The target is bS6, a protein of the small subunit of the bacterial ribosome. Its site here is a largely charged surface formed by two helical stretches and the loop and strand residues beside them.

Target sequence: MNKYELAVVISGKLEEDDKNAVLGKVKDLVERFDGKITSVDEQGKKRFAYEVAKMKEGYYNFIHFEAEANVPAEIESRIRIMDNVVRYLIVVDDVEAPAPKAEKPAENAETEAAE

The binder is an antibody Fv, which starts as: VH: DVQLQESGPSLVKPSQTLSLTCSVTGDTSRIRLLSWIRKFPGNRLEYMGYVLKTGSKYYNPSLKSRISITRDTSKNQYYLDLNSVTTEDTATYYCANLQRGYWGQGTLVTVSA VL: DIVLTQSPATLSVTPGNSVSLSCRASQSVGTSLHWYQQKSHESPRLLIKFASILVSGIPSRFSGSGSGTDFTLSINSVETEDFGMYFCQQRFYDPYTFGGGTKLEIK

Numbering is sequential along each chain and follows no antibody scheme. The heavy chain covers target Asp28 to Lys36, while the light chain meets target Glu68 to Arg78 and also reaches target Arg32. All structures and binding outcomes here are computed predictions, not measurements. Each mutant is made from and compared with the working design, the best so far.

## Mutant 1

Q: What is the likely effect of light S32G/K49I?

A: A large predicted loss in binding. Light Lys49, in the framework, forms a salt bridge with target Glu68, while light Ser32 only grazes target Glu74 and Arg78. Isoleucine cannot keep that charge pair, a plausible cost, but the mutant has no reliable bound structure in which to check.

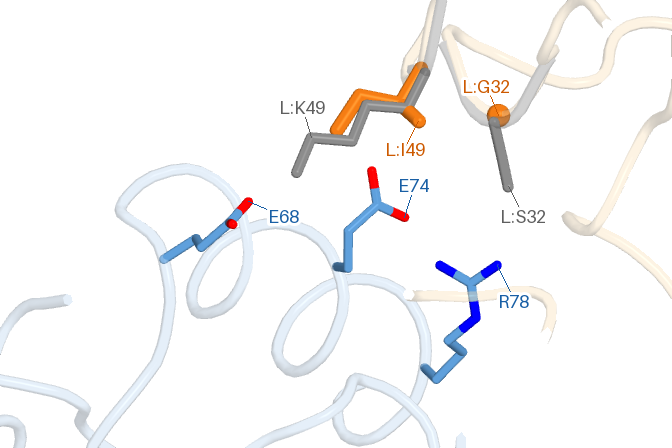
Light S32G/K49I laid onto the earlier pose near target Glu68, Glu74 and Arg78, with old side chains gray, new ones orange and target residues blue. Dashes in these pictures mark polar contacts in a single prediction; only those that persist from model to model count as bonds in the text.

## Mutant 2

Q: Is the heavy R32P/R100I version a better binder than the working design?

A: No, it is predicted to be far poorer. Heavy Arg32 in CDR-H1 forms a salt bridge with target Glu31, and heavy Arg100 in CDR-H3 with target Asp34. Both charges disappear, and proline may also distort its loop. The mutant cannot be placed confidently on the target.

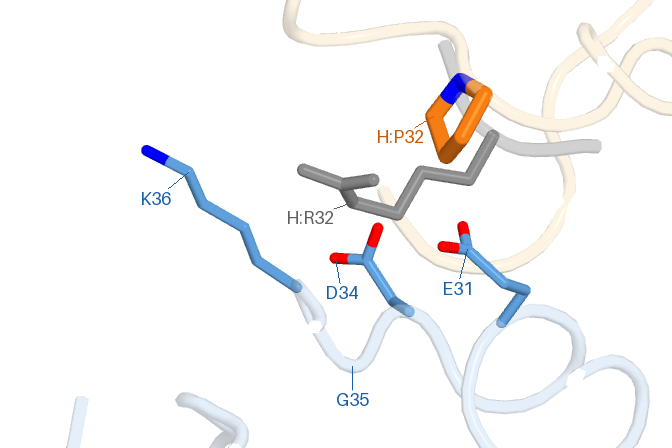
Heavy R32P laid onto the earlier pose, with target Glu31, Asp34, Gly35 and Lys36.

## Mutant 3

Q: Does heavy R32Q/L33P with light F92Y make the binder stick better?

A: No, predicted binding is much worse. In the working design, heavy Arg32 pairs with target Glu31, heavy Leu33 rests against target Arg32, and light Phe92 lies against target Arg78. The new contacts are uncertain. Proline may strain CDR-H1, though its effect is not isolated.

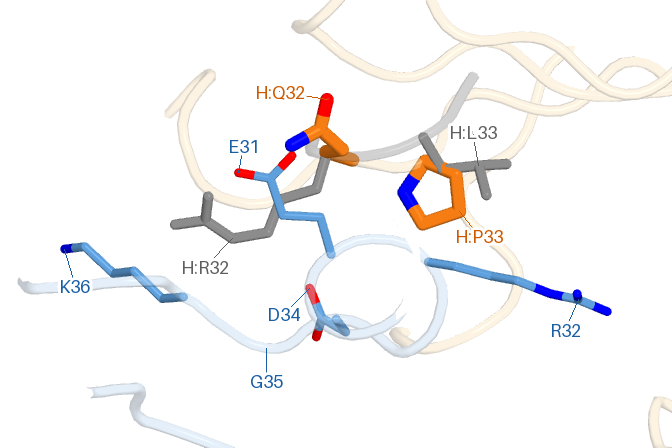
Heavy R32Q/L33P with target Glu31, Arg32, Asp34 and Lys36.

## Mutant 4

Q: What is likely to follow from heavy K53N with light S32N/K49Y/D94M?

A: A large drop in predicted binding, with no dependable pose. Heavy Lys53 and light Ser32 hardly reach the target, but light Lys49 and Asp94 form salt bridges with target Glu68 and Arg32, respectively. Losing those charge partners seems the likeliest cause.

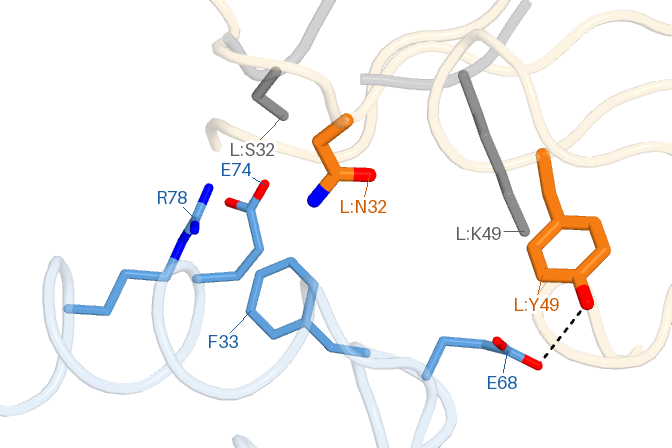
Light S32N/K49Y with target Phe33, Glu68, Glu74 and Arg78.

## Mutant 5

Q: Does heavy R32Q/Q99I with light R91L/D94E give a better binder?

A: Yes, it is predicted to be better, and it becomes the working design. Heavy Gln32 gives up the salt bridge to target Glu31 but lies along target Glu31, Asp34, Gly35 and Lys36, with a backbone hydrogen bond to Asp34. Heavy Ile99 trades a hydrogen bond to the backbone of target Arg32 for contact with target Phe33, a suitable partner for a nonpolar side chain. Light Leu91 keeps the backbone bond to target Arg78, and light Glu94 keeps the salt bridge to target Arg32.

Nearby, heavy Leu33 leaves target Arg32 and gains a backbone bond to target Asp34, while heavy Lys53 and Thr54 gain backbone bonds to target Glu31. The heavy loops may be seated more closely, but no single replacement can take the credit.

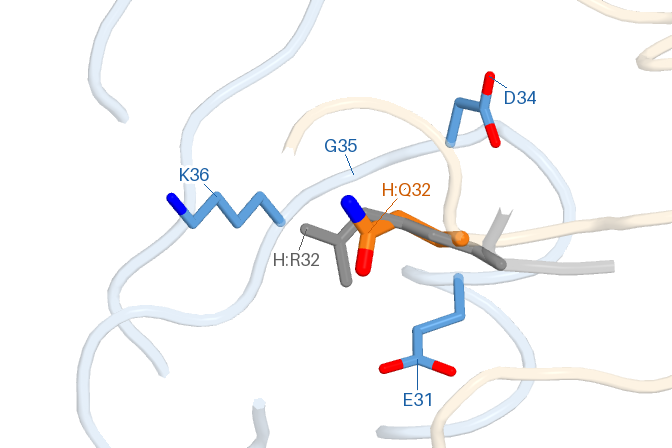
Heavy R32Q with target Glu31, Asp34, Gly35 and Lys36.

## Mutant 6

Q: Does heavy I31F/S56D/N97S with light S32T strengthen binding?

A: No, modelled binding is far weaker. Heavy Ser56 hydrogen-bonds to target Asp28, and aspartate there brings like charges together, probably causing repulsion. Heavy Ser97 loses the asparagine's hydrogen bond to target Asp34, which heavy position 31 only brushes in either form. Light Thr32 keeps the bond that serine now makes to target Glu74, but not the one to target Arg78. Light Thr31 and Leu91 also lose their bonds to target Glu74 and Arg78, respectively.

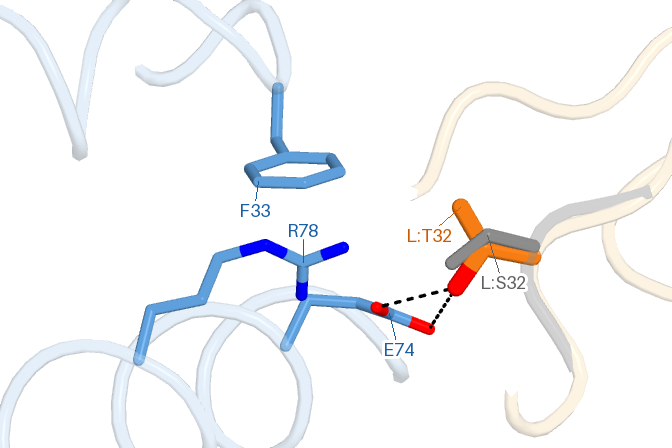
Light S32T with target Phe33, Glu74 and Arg78, the old binder laid onto the new pose.

## Mutant 7

Q: What is the likely effect of heavy L52A/S56Y?

A: A large loss in binding is expected. In CDR-H2, heavy Leu52 lies across target Asp28, Glu31 and Arg32, and heavy Ser56 bonds to target Asp28. Alanine may leave a gap and tyrosine may crowd the helix, although the complex is too uncertain to show either.

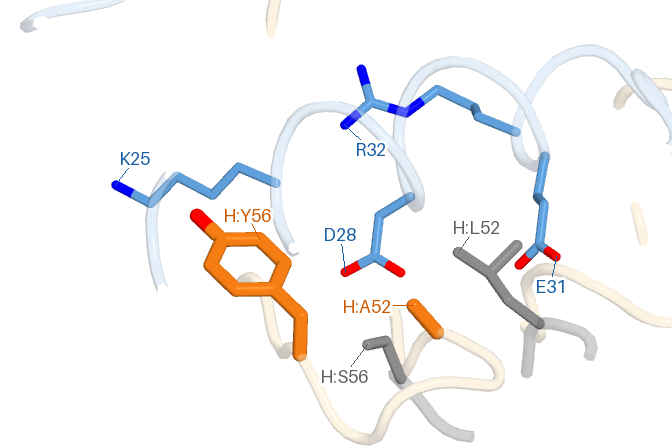
Heavy L52A/S56Y with target Lys25, Asp28, Glu31 and Arg32.

## Mutant 8

Q: Is heavy S29F/Y50F with light S32T/F50Y better than the working design?

A: No, they are predicted to be on par, so the working design stays. Light Tyr50 gains a hydrogen bond to target Asn70 but loses contact with target Phe33. Heavy Phe50 and Leu52 lose contact with target Arg32, while light Phe92 gains a backbone bond to it. Heavy position 29 still just skims target Lys36. Gains and losses may cancel.

The light-chain bonds lost in mutant 6, which also carries light S32T, are lost again here. This suggests that the earlier drop owes more to the heavy replacements.

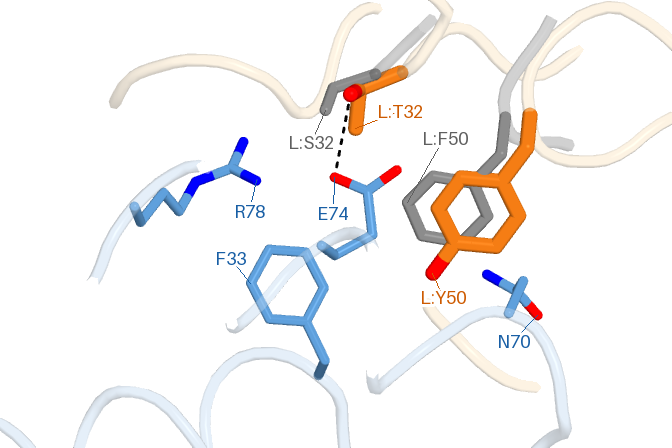
Light S32T/F50Y with target Phe33, Asn70, Glu74 and Arg78.

## Mutant 9

Q: Does heavy Q32R/L33R/S56H/N97Y make the binder hold on better?

A: No, computed binding is much worse, and no trustworthy pose emerges. Heavy Gln32, Leu33 and Asn97 all hydrogen-bond to target Asp34, the first two through backbone, and heavy Ser56 bonds to target Asp28. Every replacement is larger, so crowding is a reasonable guess.

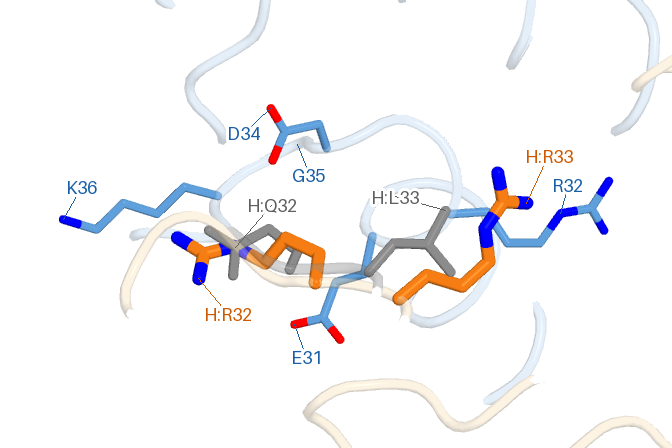
Heavy Q32R/L33R with target Glu31, Arg32, Asp34 and Lys36.

## Mutant 10

Q: What should we expect from heavy Q32Y with light F50R/Y96G?

A: A large predicted loss. Heavy Gln32 fits along the loop at target Asp34, light Phe50 sits against target Phe33, Asn70 and Glu74, and light Tyr96 hydrogen-bonds to target Arg32. Adding a ring at the first site and removing rings at the others may spoil the fit, but the mutant's placement is unresolved.

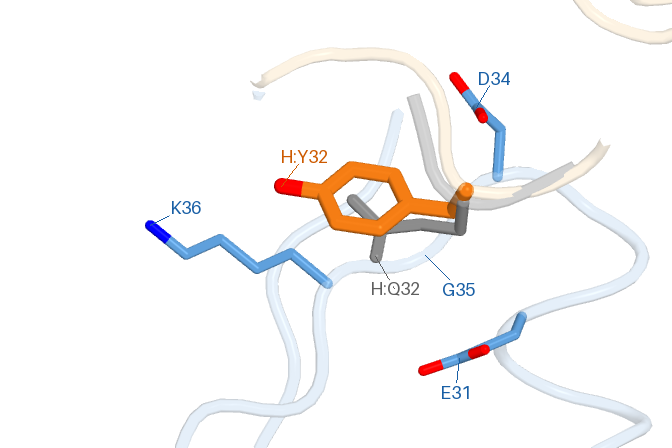
Heavy Q32Y with target Glu31, Asp34, Gly35 and Lys36.

## Mutant 11

Q: Is the heavy R30S/L33K/T54S version a better binder?

A: Yes, it is predicted to bind better, and all three replacements carry forward. Heavy Lys33 keeps the backbone bond to target Asp34, and now lies against target Arg32 and hydrogen-bonds to its backbone. Unlike leucine, lysine offers a long chain ending in a donor. Heavy Ser54 keeps threonine's bonds to target Asp28 and Glu31 with less packing, heavy Ser30 stays peripheral, and light Thr31 loses its bond to target Glu74. The lysine is a plausible source of the gain, but is not tested alone.

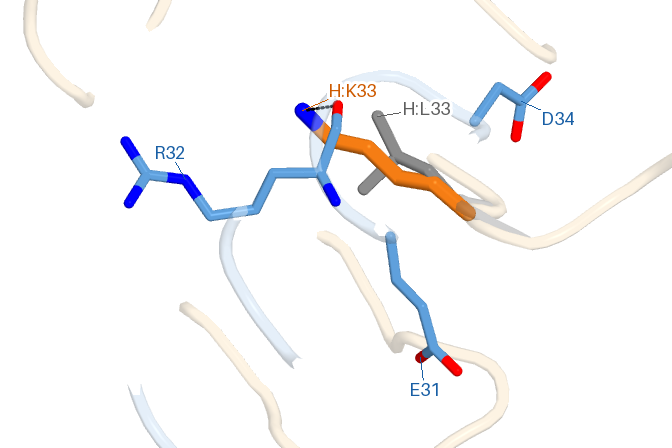
Heavy L33K with target Glu31, Arg32 and Asp34.

## Mutant 12

Q: Does heavy K53Y with light Y93S improve binding?

A: No, predicted binding stays roughly where it is, and neither replacement is kept. Heavy Tyr53 adds packing against target Glu31 and retains the backbone bond to it, which may depend little on the side chain. Light position 93 makes no lasting target contact in either form.

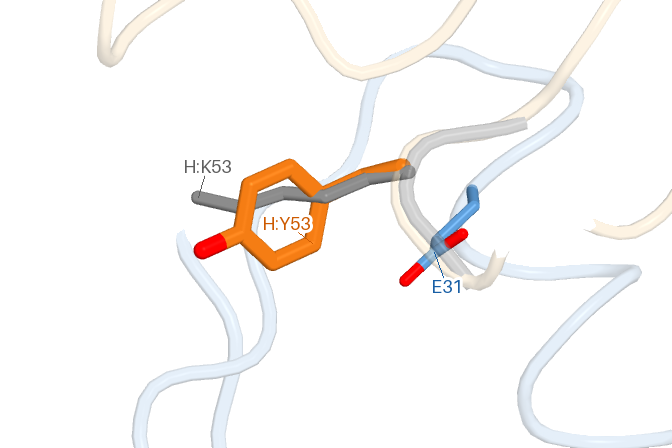
Heavy K53Y with target Glu31.

## Mutant 13

Q: What is the likely effect of heavy S30R with light S32G/F50M?

A: A predicted loss in binding. Light Gly32 lacks serine's hydroxyl and loses the hydrogen bonds to target Glu74 and Arg78. Light Met50 still meets target Glu74 but not Phe33 or Asn70, perhaps for want of a broad ring, and light Ile53 also loses touch with target Asn70. Heavy Arg30 only brushes target Met1 and Asp34, so the light replacements seem the likelier cause.

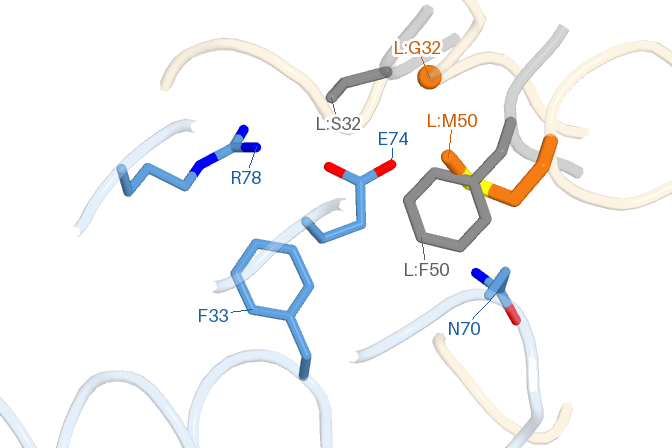
Light S32G/F50M with target Phe33, Asn70, Glu74 and Arg78.

## Mutant 14

Q: Does heavy S30R/I31W/Y50Q with light Y93R give a better binder?

A: No, it is predicted to be far poorer, despite new contacts. Heavy Arg30 meets target Met1 and forms a salt bridge with target Glu66, and heavy Ser29, Ser54 and Tyr58 gain hydrogen bonds. Heavy Trp31 scarcely reaches target Asp34, and light Arg93 finds no steady partner.

However, heavy Gln50 loses the tyrosine's packing against target Arg32, and heavy Lys33 loses its bonds to target Arg32 and Asp34. These central contacts may matter more than the additions, though the contacts alone do not explain so large a drop.

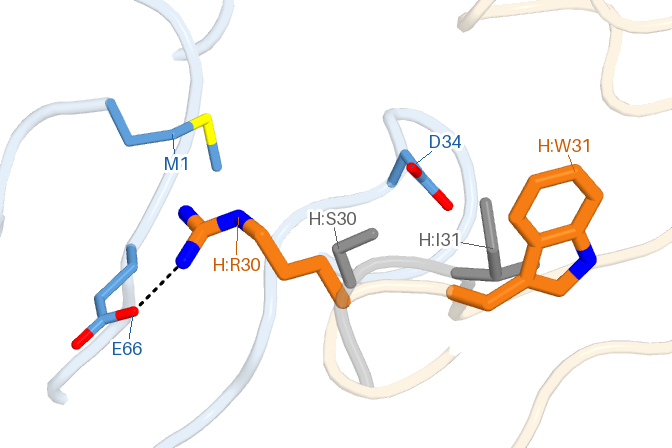
Heavy S30R/I31W with target Met1, Asp34 and Glu66.

## Mutant 15

Q: Does light G30E/I53T make the binder stick better?

A: Yes, predicted binding improves, and both replacements are kept. Light Gly30 in CDR-L1 has no steady target contact, whereas glutamate reaches target Arg80 and forms a salt bridge. In CDR-L2, light Thr53 turns isoleucine's packing against target Asn70 into a hydrogen bond, which suits that polar amide. Either or both may account for the gain.

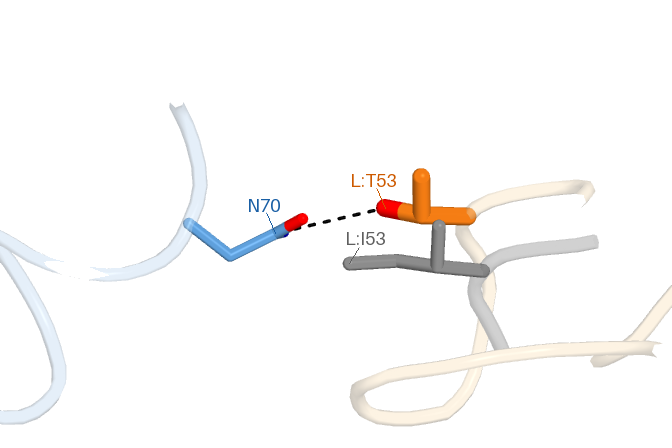
Light I53T with target Asn70.

## The design and its lessons

The best design overall is mutant 15: VH: DVQLQESGPSLVKPSQTLSLTCSVTGDTSSIQKLSWIRKFPGNRLEYMGYVLKSGSKYYNPSLKSRISITRDTSKNQYYLDLNSVTTEDTATYYCANLIRGYWGQGTLVTVSA VL: DIVLTQSPATLSVTPGNSVSLSCRASQSVETSLHWYQQKSHESPRLLIKFASTLVSGIPSRFSGSGSGTDFTLSINSVETEDFGMYFCQQLFYEPYTFGGGTKLEIK

It carries heavy R30S/R32Q/L33K/T54S/Q99I and light G30E/I53T/R91L/D94E. It is predicted to bind far better than the start, with a confidently modelled interface.

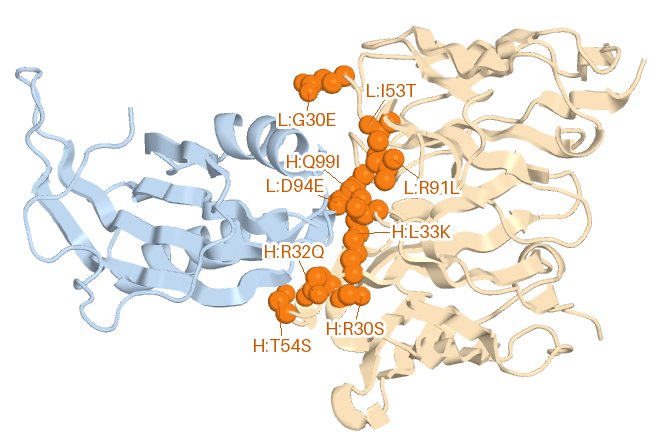
The whole final complex, with the target pale blue, the binder pale orange and side chains that differ from the start as orange spheres.

Because the replacements come in groups, preferences at single positions are inferences. On the heavy chain, the predictions favor close packing and hydrogen bonding, often through backbone, from target Asp28 to Lys36. Heavy Gln32, Lys33 and Asn97 supply polar partners around target Asp34, and nonpolar heavy Ile99 meets target Phe33. Heavy Leu52 covers the helix, while small hydroxyl side chains at heavy 54 and 56 serve target Asp28.

On the light chain, they favor complementary charges: Glu30 for target Arg80, Lys49 for target Glu68, and an acid at 94 for target Arg32. They also favor an aromatic ring at light 50 and small hydroxyl side chains at light 32 and 53, facing target Glu74 and Asn70. Light Leu91 and Phe92 hold target Arg78 through backbone bonds.

The predictions argue against proline at heavy 32 or 33, an acidic or bulky residue at heavy 56, shrinking heavy Leu52, glycine at light 32, and removing the light chain's salt bridges. They favor new contacts at the rim when the central bonds to target Arg32 and Asp34 are preserved.